Our target is the abortive infection bacteriophage resistance protein from Bacteroidota.

Target sequence: MILNQIEKIEVSIRAIIAYECSNELGVFWLSEKDNFKIFKEYTSCINAIFNEINRSKELFLQEYKNNYTEELPPSWITLEVCSFGSLSRIYSNLNSGLNKRKIADKFGLNEKVFETWIHSMVYIRNVCAHHSRLWNKRIKIKVELPKKTTGPWINNFNIIDDRDGSSRNIKDRTYFSICMIKYLLDQINPNNTFKEKLSELYIKYPNVDLSALGYTKNWVSEDLWK

Starting minibinder sequence: SEKRRERREFLERLSELQALLFEIAFGPYPPPPELVERFKRKAREAGGDVEATYEAARELKEDAERSGGRADDVVDAYLELREVLLEIYRRRMR

This is the structural model for those sequences.
């Protein structure tokens, strides 16, 4: 279930990056090194994409590798074959500007917050693809918290351990990742069914300890979940 | 060369269709009628299979909205239509 939702987010991120960059920079924008901040990172990322293309073994990609040194396919096609990790690196290395801001704005986040959240989504997707050890896992990927959001978000970032009264931050807990996924899905489509799907899951598995996943005591009253 | 120019023009037309598909799938619902008509015209210029795929995806989107699962179905419809465009690309670039 979580992996499917991350894949919806990934598809949307690919589509929005391709659309906004193609409108601003042209349909071959990924082939233009001047669109990127750090040349060494750009060449590293392009090489990773070439390796991903080569592994696909599609005839047109092999002919491209042999005959064309500077021009990739239209960038939306190239983004289709690149990994989510490569997509994250591409966004991070784009020059700051209107298109980079417009992309983040589609998700109600500033550029920097959005960068860190994409990186986290890449990590979580990879964890889920290995048959889900996400529950109870401590997620060490750093994310920035938004100061302002376009839509409803959460206000409580701590849980209280009833046994000793200590306060613990939830940023590395499964619940926080679920909140990020819910928020991103809300920006893609406010009528998404993620809340309903989670509710069905918890009814089906009533023995799951939500506190162990990092759910706060009054989480259902957070604006994000209303 | 002339072959490179013709290929680039094809890739730009295909990319225009993809951009219109994005606007229809991720823009306001219902999509503006002029946007839908522009997509239909461009799809007919590319071939009838794209038109039929668009109509199927539109029906799927409407059915999903009626059932309350709209967001997930929109992304799935977008992926199906994009795969049609990628197949046109693959066949033409052989």
């Amino acid at each position: 279930m979580i992996l499917n939702q991350i894949e919806k987010i990934e598809v949307s991120i690919r589509a929005i990056i391709a659309y906004e960059c193609s409108n601003e920079l042209g349909v071959f924008w990924l082939s233009e090194k001047d669109n990127f901040k750090i040349f060494k990172e750009y060449t590293s990322c392009i090489n990773a994409i070439f390796n991903e293309i080569n592994r696909s073994k599609e005839l047109f990609l092999q002919e491209y590798k042999n005959n064309y040194t500077e021009e990739l396919p239209p960038s939306w096609i190239t983004l289709e074959v690149c990994s989510f990790g490569s997509l994250s690196r591409i966004y991070s290395n784009l020059n700051s500007g209107l298109n980079k801001r417009k992309i983040a704005d589609k998700f109600g986040l500033n550029e920097k917050v959005f960068e860190t959240w994409i990186h986290s989504m890449v990590y979580i997707r990879n964890v889920c693809a290995h048959h889900s050890r996400l529950w109870n896992k401590r997620i060490k990927i750093k994310v920035e918290l938004p100061k302002k959001t376009t839509g409803p978000w959460i206000n409580n970032f701590n849980i209280i351990d009833d046994r000793d009264g200590s306060s613990r931050n939830i940023k590395d807990r499964t619940y926080f990742s679920i909140c990020m996924i819910k928020y991103l899905l809300d920006q893609i489509n406010p009528n998404n069914t993620f809340k309903e799907k989670l509710s069905e899951l918890y009814i089906k598995y009533p023995n799951v300890d939500l506190s162990a996943l990092g759910y706060t005591k009054n989480w259902v009253s957070e604006d994000l979940w209303k | 060369s002339e072959k490179r120019r013709e290929r680039r023009e094809f890739l730009e037309r295909l990319s225009e269709l993809q951009a219109l598909l994005f606007e229809i799938a991720f823009g306001p619902y219902p999509p503006p009628p002029e946007l839908v008509e522009r997509f239909k015209r461009k799809a007919r210029e590319a071939g009838g299979d794209v038109e039929a795929t668009y109509e199927a995806a539109r029906e799927l989107k409407e059915d999903a909205e009626r059932s309350g699962g709209r967001a997930d179905d929109v992304v799935d419809a977008y992926l199906e239509l994009r795969e049609v465009l990628l197949e046109i690309y693959r066949r033409r670039m052989r």

Every structure and binding effect here is computed rather than measured, and may be mistaken.

We begin with F22M/R82Y on the binder. F22, in helix 1, rests against the target's A15, I16 and Y19, while R82, in helix 4, forms a salt bridge with target E80. The variant is expected to be a weaker binder, so the starting design remains our parent, the best so far. The variant cannot be placed reliably on the target, so we have no new contacts to inspect. Losing the ring, the charge pair or both could be responsible.

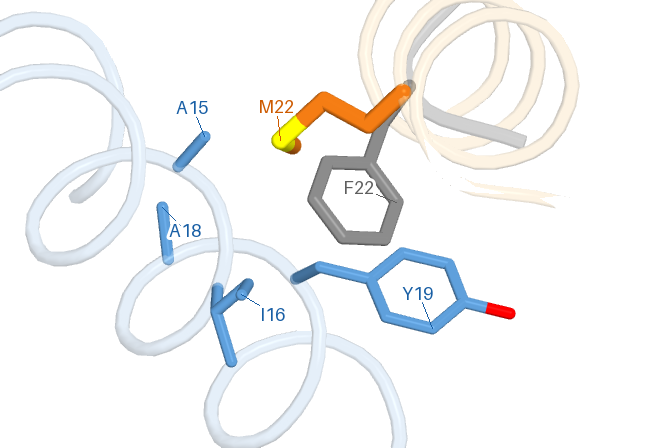
F22M beside target A15, I16, A18 and Y19, with the old side chain gray, the new one orange and target residues blue. Throughout, dashed lines are the polar contacts of just the one model drawn; the text goes by what most predictions agree on, which may be fewer bonds.

Next comes Q18W/A19L, in helix 1, where Q18 touches target W76 and A19 touches target Y19. We expect a much stronger binder from this pair, and it becomes the parent. W18 keeps the W76 contact and also reaches the target's A15, A18 and Y19, while L19 stays on Y19. The broad indole ring probably covers hydrophobic surface that glutamine leaves open, although the leucine may share the credit.

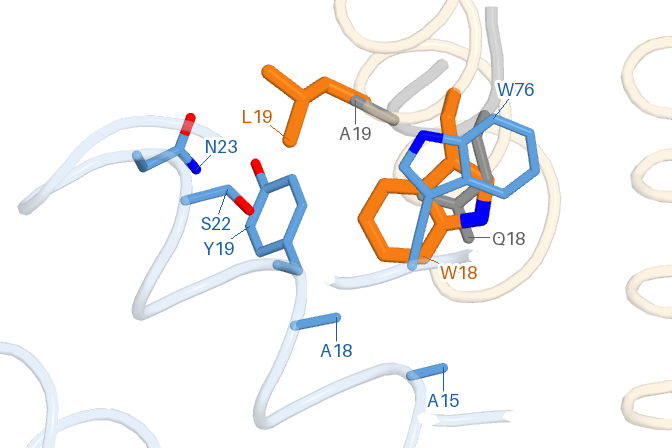
Q18W/A19L with target A15, A18, Y19 and W76.

Now take L11I/R90Y. L11, in helix 1, sits on target P74; R90, in helix 4, pairs with target E58 and leans on F60. The result is expected to be a much weaker binder, and we drop it. I11 touches the target's F28 and P74, and Y90 lies against its L59, F60 and E63, hydrogen bonding to E63. Those contacts may not repay the lost salt bridges, both to target E58 and from binder R4 and R7 to target E70.

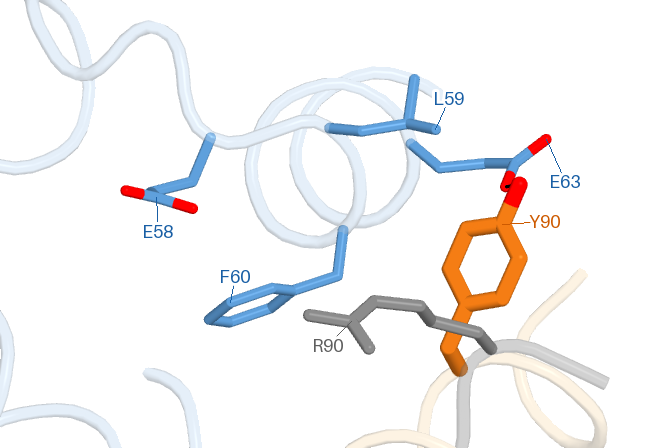
R90Y among target E58, L59, F60 and E63.

The next step is F22I/G69H. F22 covers target A15, I16 and Y19, and G69, in a binder loop, grazes target N191 and N192. Expected binding is about the same, so the parent stays. I22 retains only target Y19, and H69 brushes N191. Apparently a smaller hydrophobic side chain can serve at position 22.

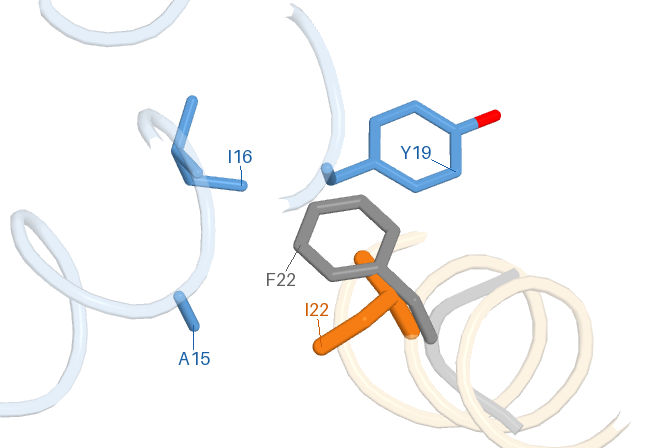
F22I next to target A15, I16 and Y19.

With R4E/G69R, we change that glycine again and reverse the charge of R4, a helix 1 residue paired with target E70. This is expected to be neither a stronger nor a weaker binder, and is not kept. E4 finds no lasting partner, and R69 only skims target N189. Both positions seem peripheral.

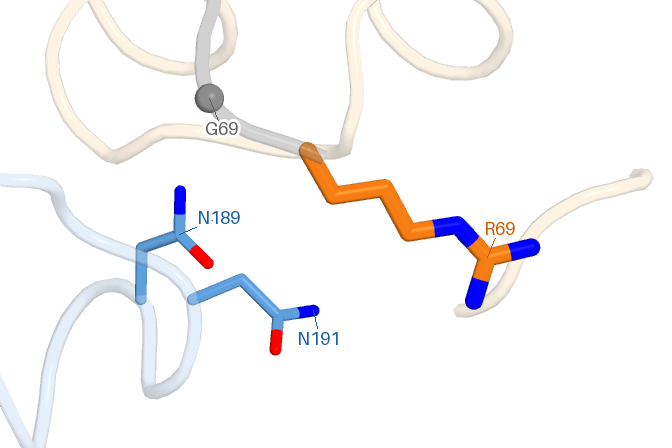
G69R near target N189 and N191, with the parent laid onto the new pose.

Consider W18F/K61R. W18 spans the target's A15, A18, Y19 and W76, whereas K61, in helix 3, has no persistent contact with the target. Here we expect a much weaker binder, and keep the parent. F18 reaches only target W76, and R61 remains unengaged. That points to the smaller ring, which seems unable to bridge the patch as tryptophan does.

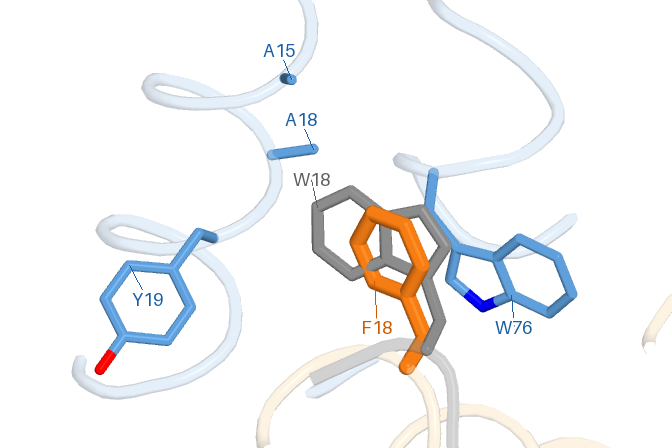
W18F with target A15, A18, Y19 and W76.

Moving to helix 4, we try V75I/L85F. V75 nestles against target K8 and V11, and L85 against target W76. The pair is expected to make a much weaker binder and is set aside. Both new residues keep the same partners, so the contacts offer little explanation. Perhaps the added bulk crowds sites that are already filled.

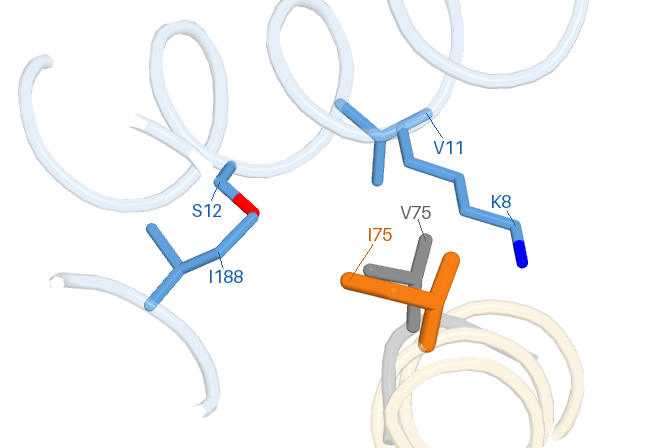
V75I beside target K8, V11, S12 and I188.

W18F/L85I revisits two binder residues that meet target W76, with W18 also covering target A15, A18 and Y19. A weaker binder is expected, and the parent stands. I85 still touches W76, but F18 again loses the rest of the patch. Neither step isolates W18F, yet the same retreat with different companions suggests that the tryptophan matters.

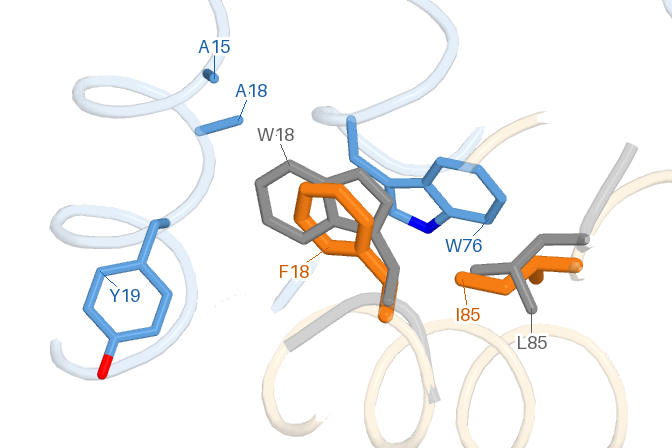
W18F/L85I with target A15, A18, Y19 and W76.

On to S15K/R82K. S15, in helix 1, touches target V27 and hydrogen bonds to W76; R82 lies along target W76 and pairs with E80. This variant is expected to be a much weaker binder, and we discard it. Its placement is too uncertain to give contacts. Lysine may be too long for the serine's site, or a poor substitute for arginine's flat, charged head.

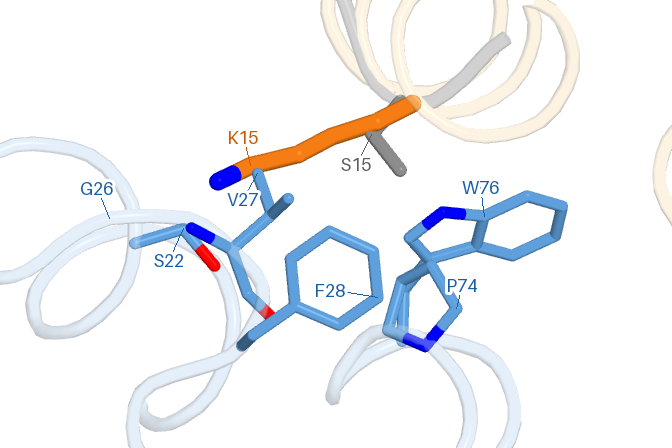
S15K near target V27, F28, P74 and W76, with the variant laid onto the parent's pose.

In L14R/R82H, we replace L14, a helix 1 contact with target W76, along with the arginine that pairs with target E80. Again the expectation is a much weaker binder, so nothing carries forward. No trustworthy pose emerges. Putting a charge at a hydrophobic contact could hurt, as could losing the salt bridge. Notice that every replacement of R82 has left the pose uncertain, though always alongside another substitution.

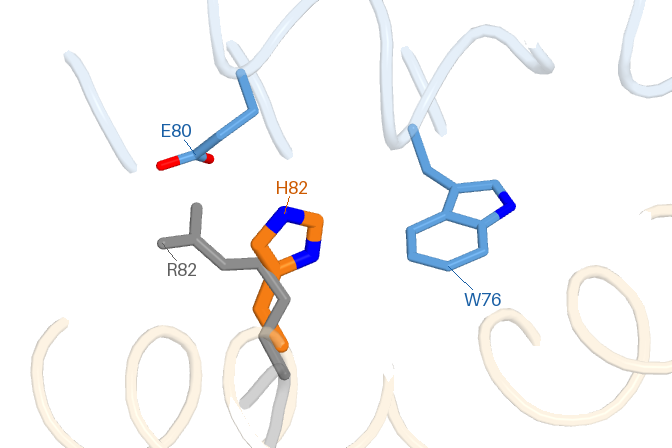
R82H beside target W76 and E80.

Now L11D/V74T. L11 rests on target P74, and V74, at the start of helix 4, on target N189. This design is expected to be a much stronger binder, and both substitutions enter the parent. D11 keeps P74 and hydrogen bonds to target Y64, while T74 adds a backbone hydrogen bond to N189. The neighboring binder loop engages too: A71 bonds through its backbone to target N191, and D73 forms a salt bridge with target K8 and a hydrogen bond with N189. This polar network plausibly helps fix the binder in place, but we cannot divide the credit between the substitutions.

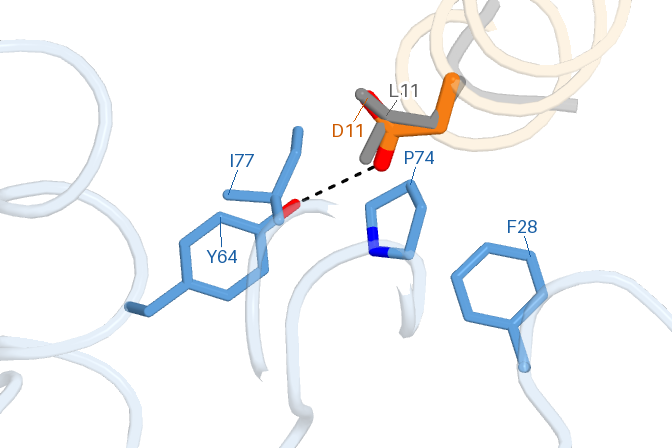
L11D among target F28, Y64, P74 and I77.

From this parent we make L14M/F22E. L14 meets target W76, and F22 the target's A15, I16 and Y19. We expect a much weaker binder and keep neither change. M14 scarcely reaches W76, E22 loses I16, and the binder loop gives up its A71 bond to target N191 and its D73 pairing with target K8. Since isoleucine was tolerated at position 22, a charge on this hydrophobic patch is a likely culprit, though methionine may contribute.

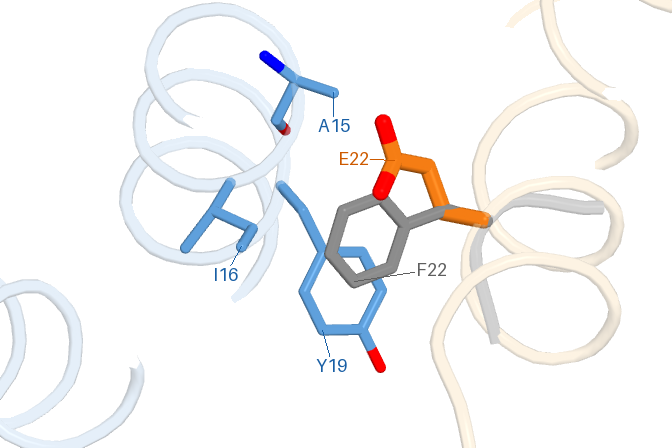
F22E next to target A15, I16 and Y19.

The next step is D11Y/A71L. D11 bonds to target Y64 and touches P74, while the backbone of A71 bonds to target N191. A much weaker binder is expected, leaving the parent in place. Y11 lies on the target's F28, P73 and P74, and L71 on its I188 and N189. The pose shifts, and binder D73 loses target K8 and N189. The bulkier side chains may gain their packing by pulling the polar network out of register.

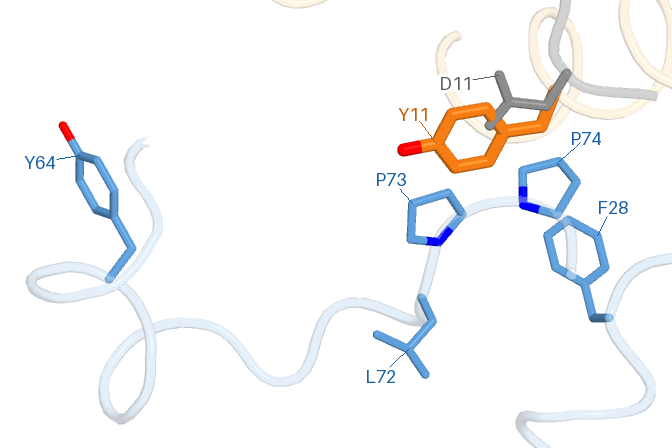
D11Y with target F28, Y64, P73 and P74.

Then we have R4K/Y78L. In this parent R4 pairs with target E71, and Y78, in helix 4, covers target V11 and A15. The variant is expected to be a weaker binder and is passed over. K4 preserves the salt bridge, but L78 only grazes V11 and A15. The likelier cause is that leucine lacks the tyrosine ring's reach.

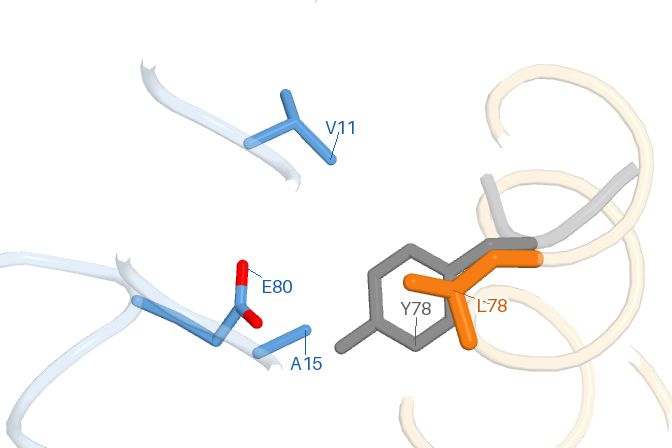
Y78L beside target V11, A15 and E80.

What about F26L/R70S? F26, in helix 1, presses on target S12 and A15, and the loop residue R70 has no stable target partner. We expect a weaker binder here too, so the parent is unchanged. L26 makes only glancing contact with target A15 and K106, and S70 stays unengaged. Once more, trading a ring for leucine seems to leave the surface around target A15 poorly covered.

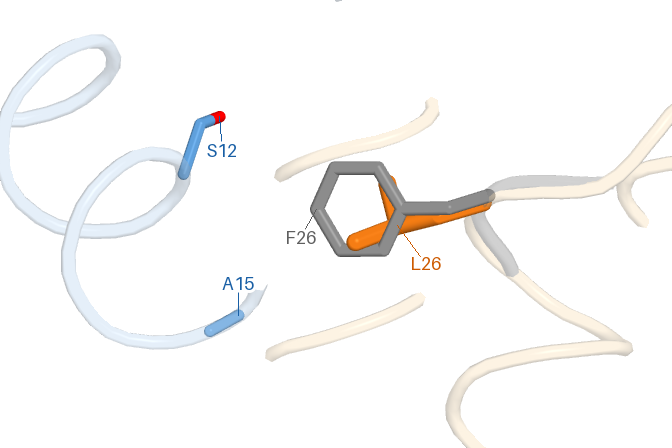
F26L next to target S12 and A15.

With D11F/A71P we return to the aspartate that meets target Y64 and P74 and the alanine bonded to target N191. This is expected to be a much weaker binder, and is not adopted. F11 contacts the target's F28, Y64 and P74, but its side chain cannot make the hydrogen bond. The backbone of P71 bonds to target N189 instead of N191, and binder D73 loses its own bond to N189. Either an aromatic at position 11 or a disturbed loop could be the cost.

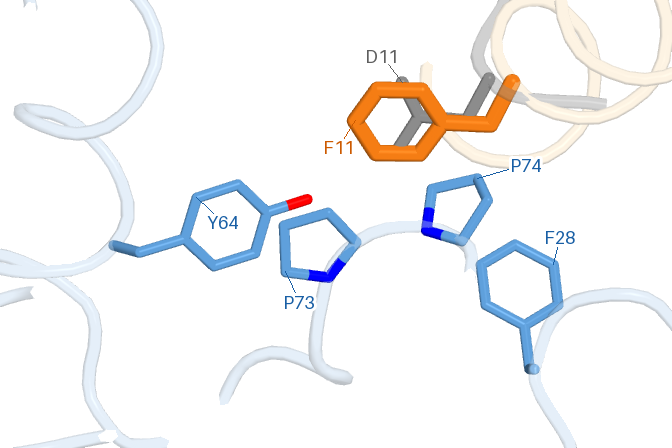
D11F among target F28, Y64, P73 and P74.

Now R7K/E12I, both in helix 1. R7 forms a salt bridge with target E63, and E12 lightly brushes target V27 and F28. We expect about as strong a binder as the parent, which we retain. K7 moves onto target Y64 and Y68, and I12 remains marginal. The bonds from D11 to target Y64 and from A71 to target N191 both disappear, which suggests that neither is essential. The contacts of binder D73 survive, and may matter more.

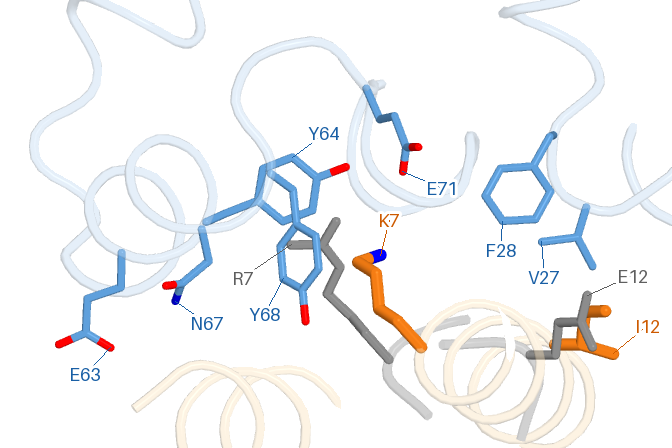
R7K/E12I with target V27, F28, E63, Y64 and Y68.

The best design overall therefore carries L11D/Q18W/A19L/V74T. It is expected to be a much stronger binder than the starting design, and its interface is predicted with confidence.

Final sequence: SEKRRERREFDERLSELWLLLFEIAFGPYPPPPELVERFKRKAREAGGDVEATYEAARELKEDAERSGGRADDTVDAYLELREVLLEIYRRRMR

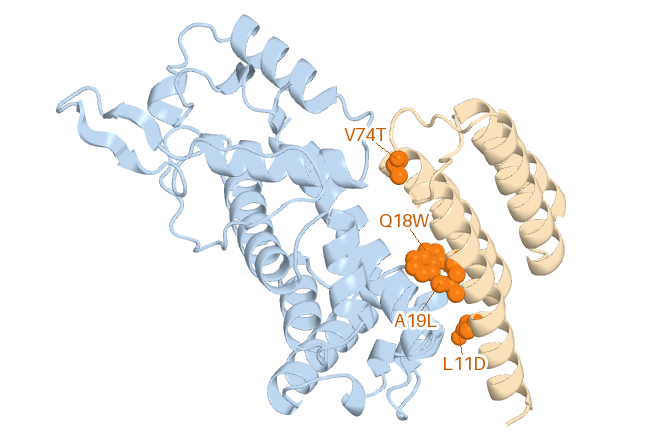
The final complex, with the target pale blue, the binder pale orange and the side chains that differ from the start as orange spheres.

So what does this target want? The predictions favor broad hydrophobic cover, from binder helices 1 and 4, over its V11, A15, Y19 and W76. On the binder, that means tryptophan at 18 with leucine beside it at 19, aromatic rings at 26 and 78, and a hydrophobic residue at 22. They also favor keeping L14, the small S15, V75 and L85, along with the arginines at 82 and 90 that face target E80 and E58.

Around that core, the predictions favor polar contacts: aspartate at binder position 11, threonine at 74, and a loop that lets D73 reach target K8 and N189. Binder positions 4, 7, 12 and 69 appear tolerant. What to avoid is inferred from paired substitutions, so hold it loosely: shrinking the rings at 18, 26 or 78, putting charge at 14, 15 or 22, replacing R82, and adding bulk at 11, 71, 75 or 85.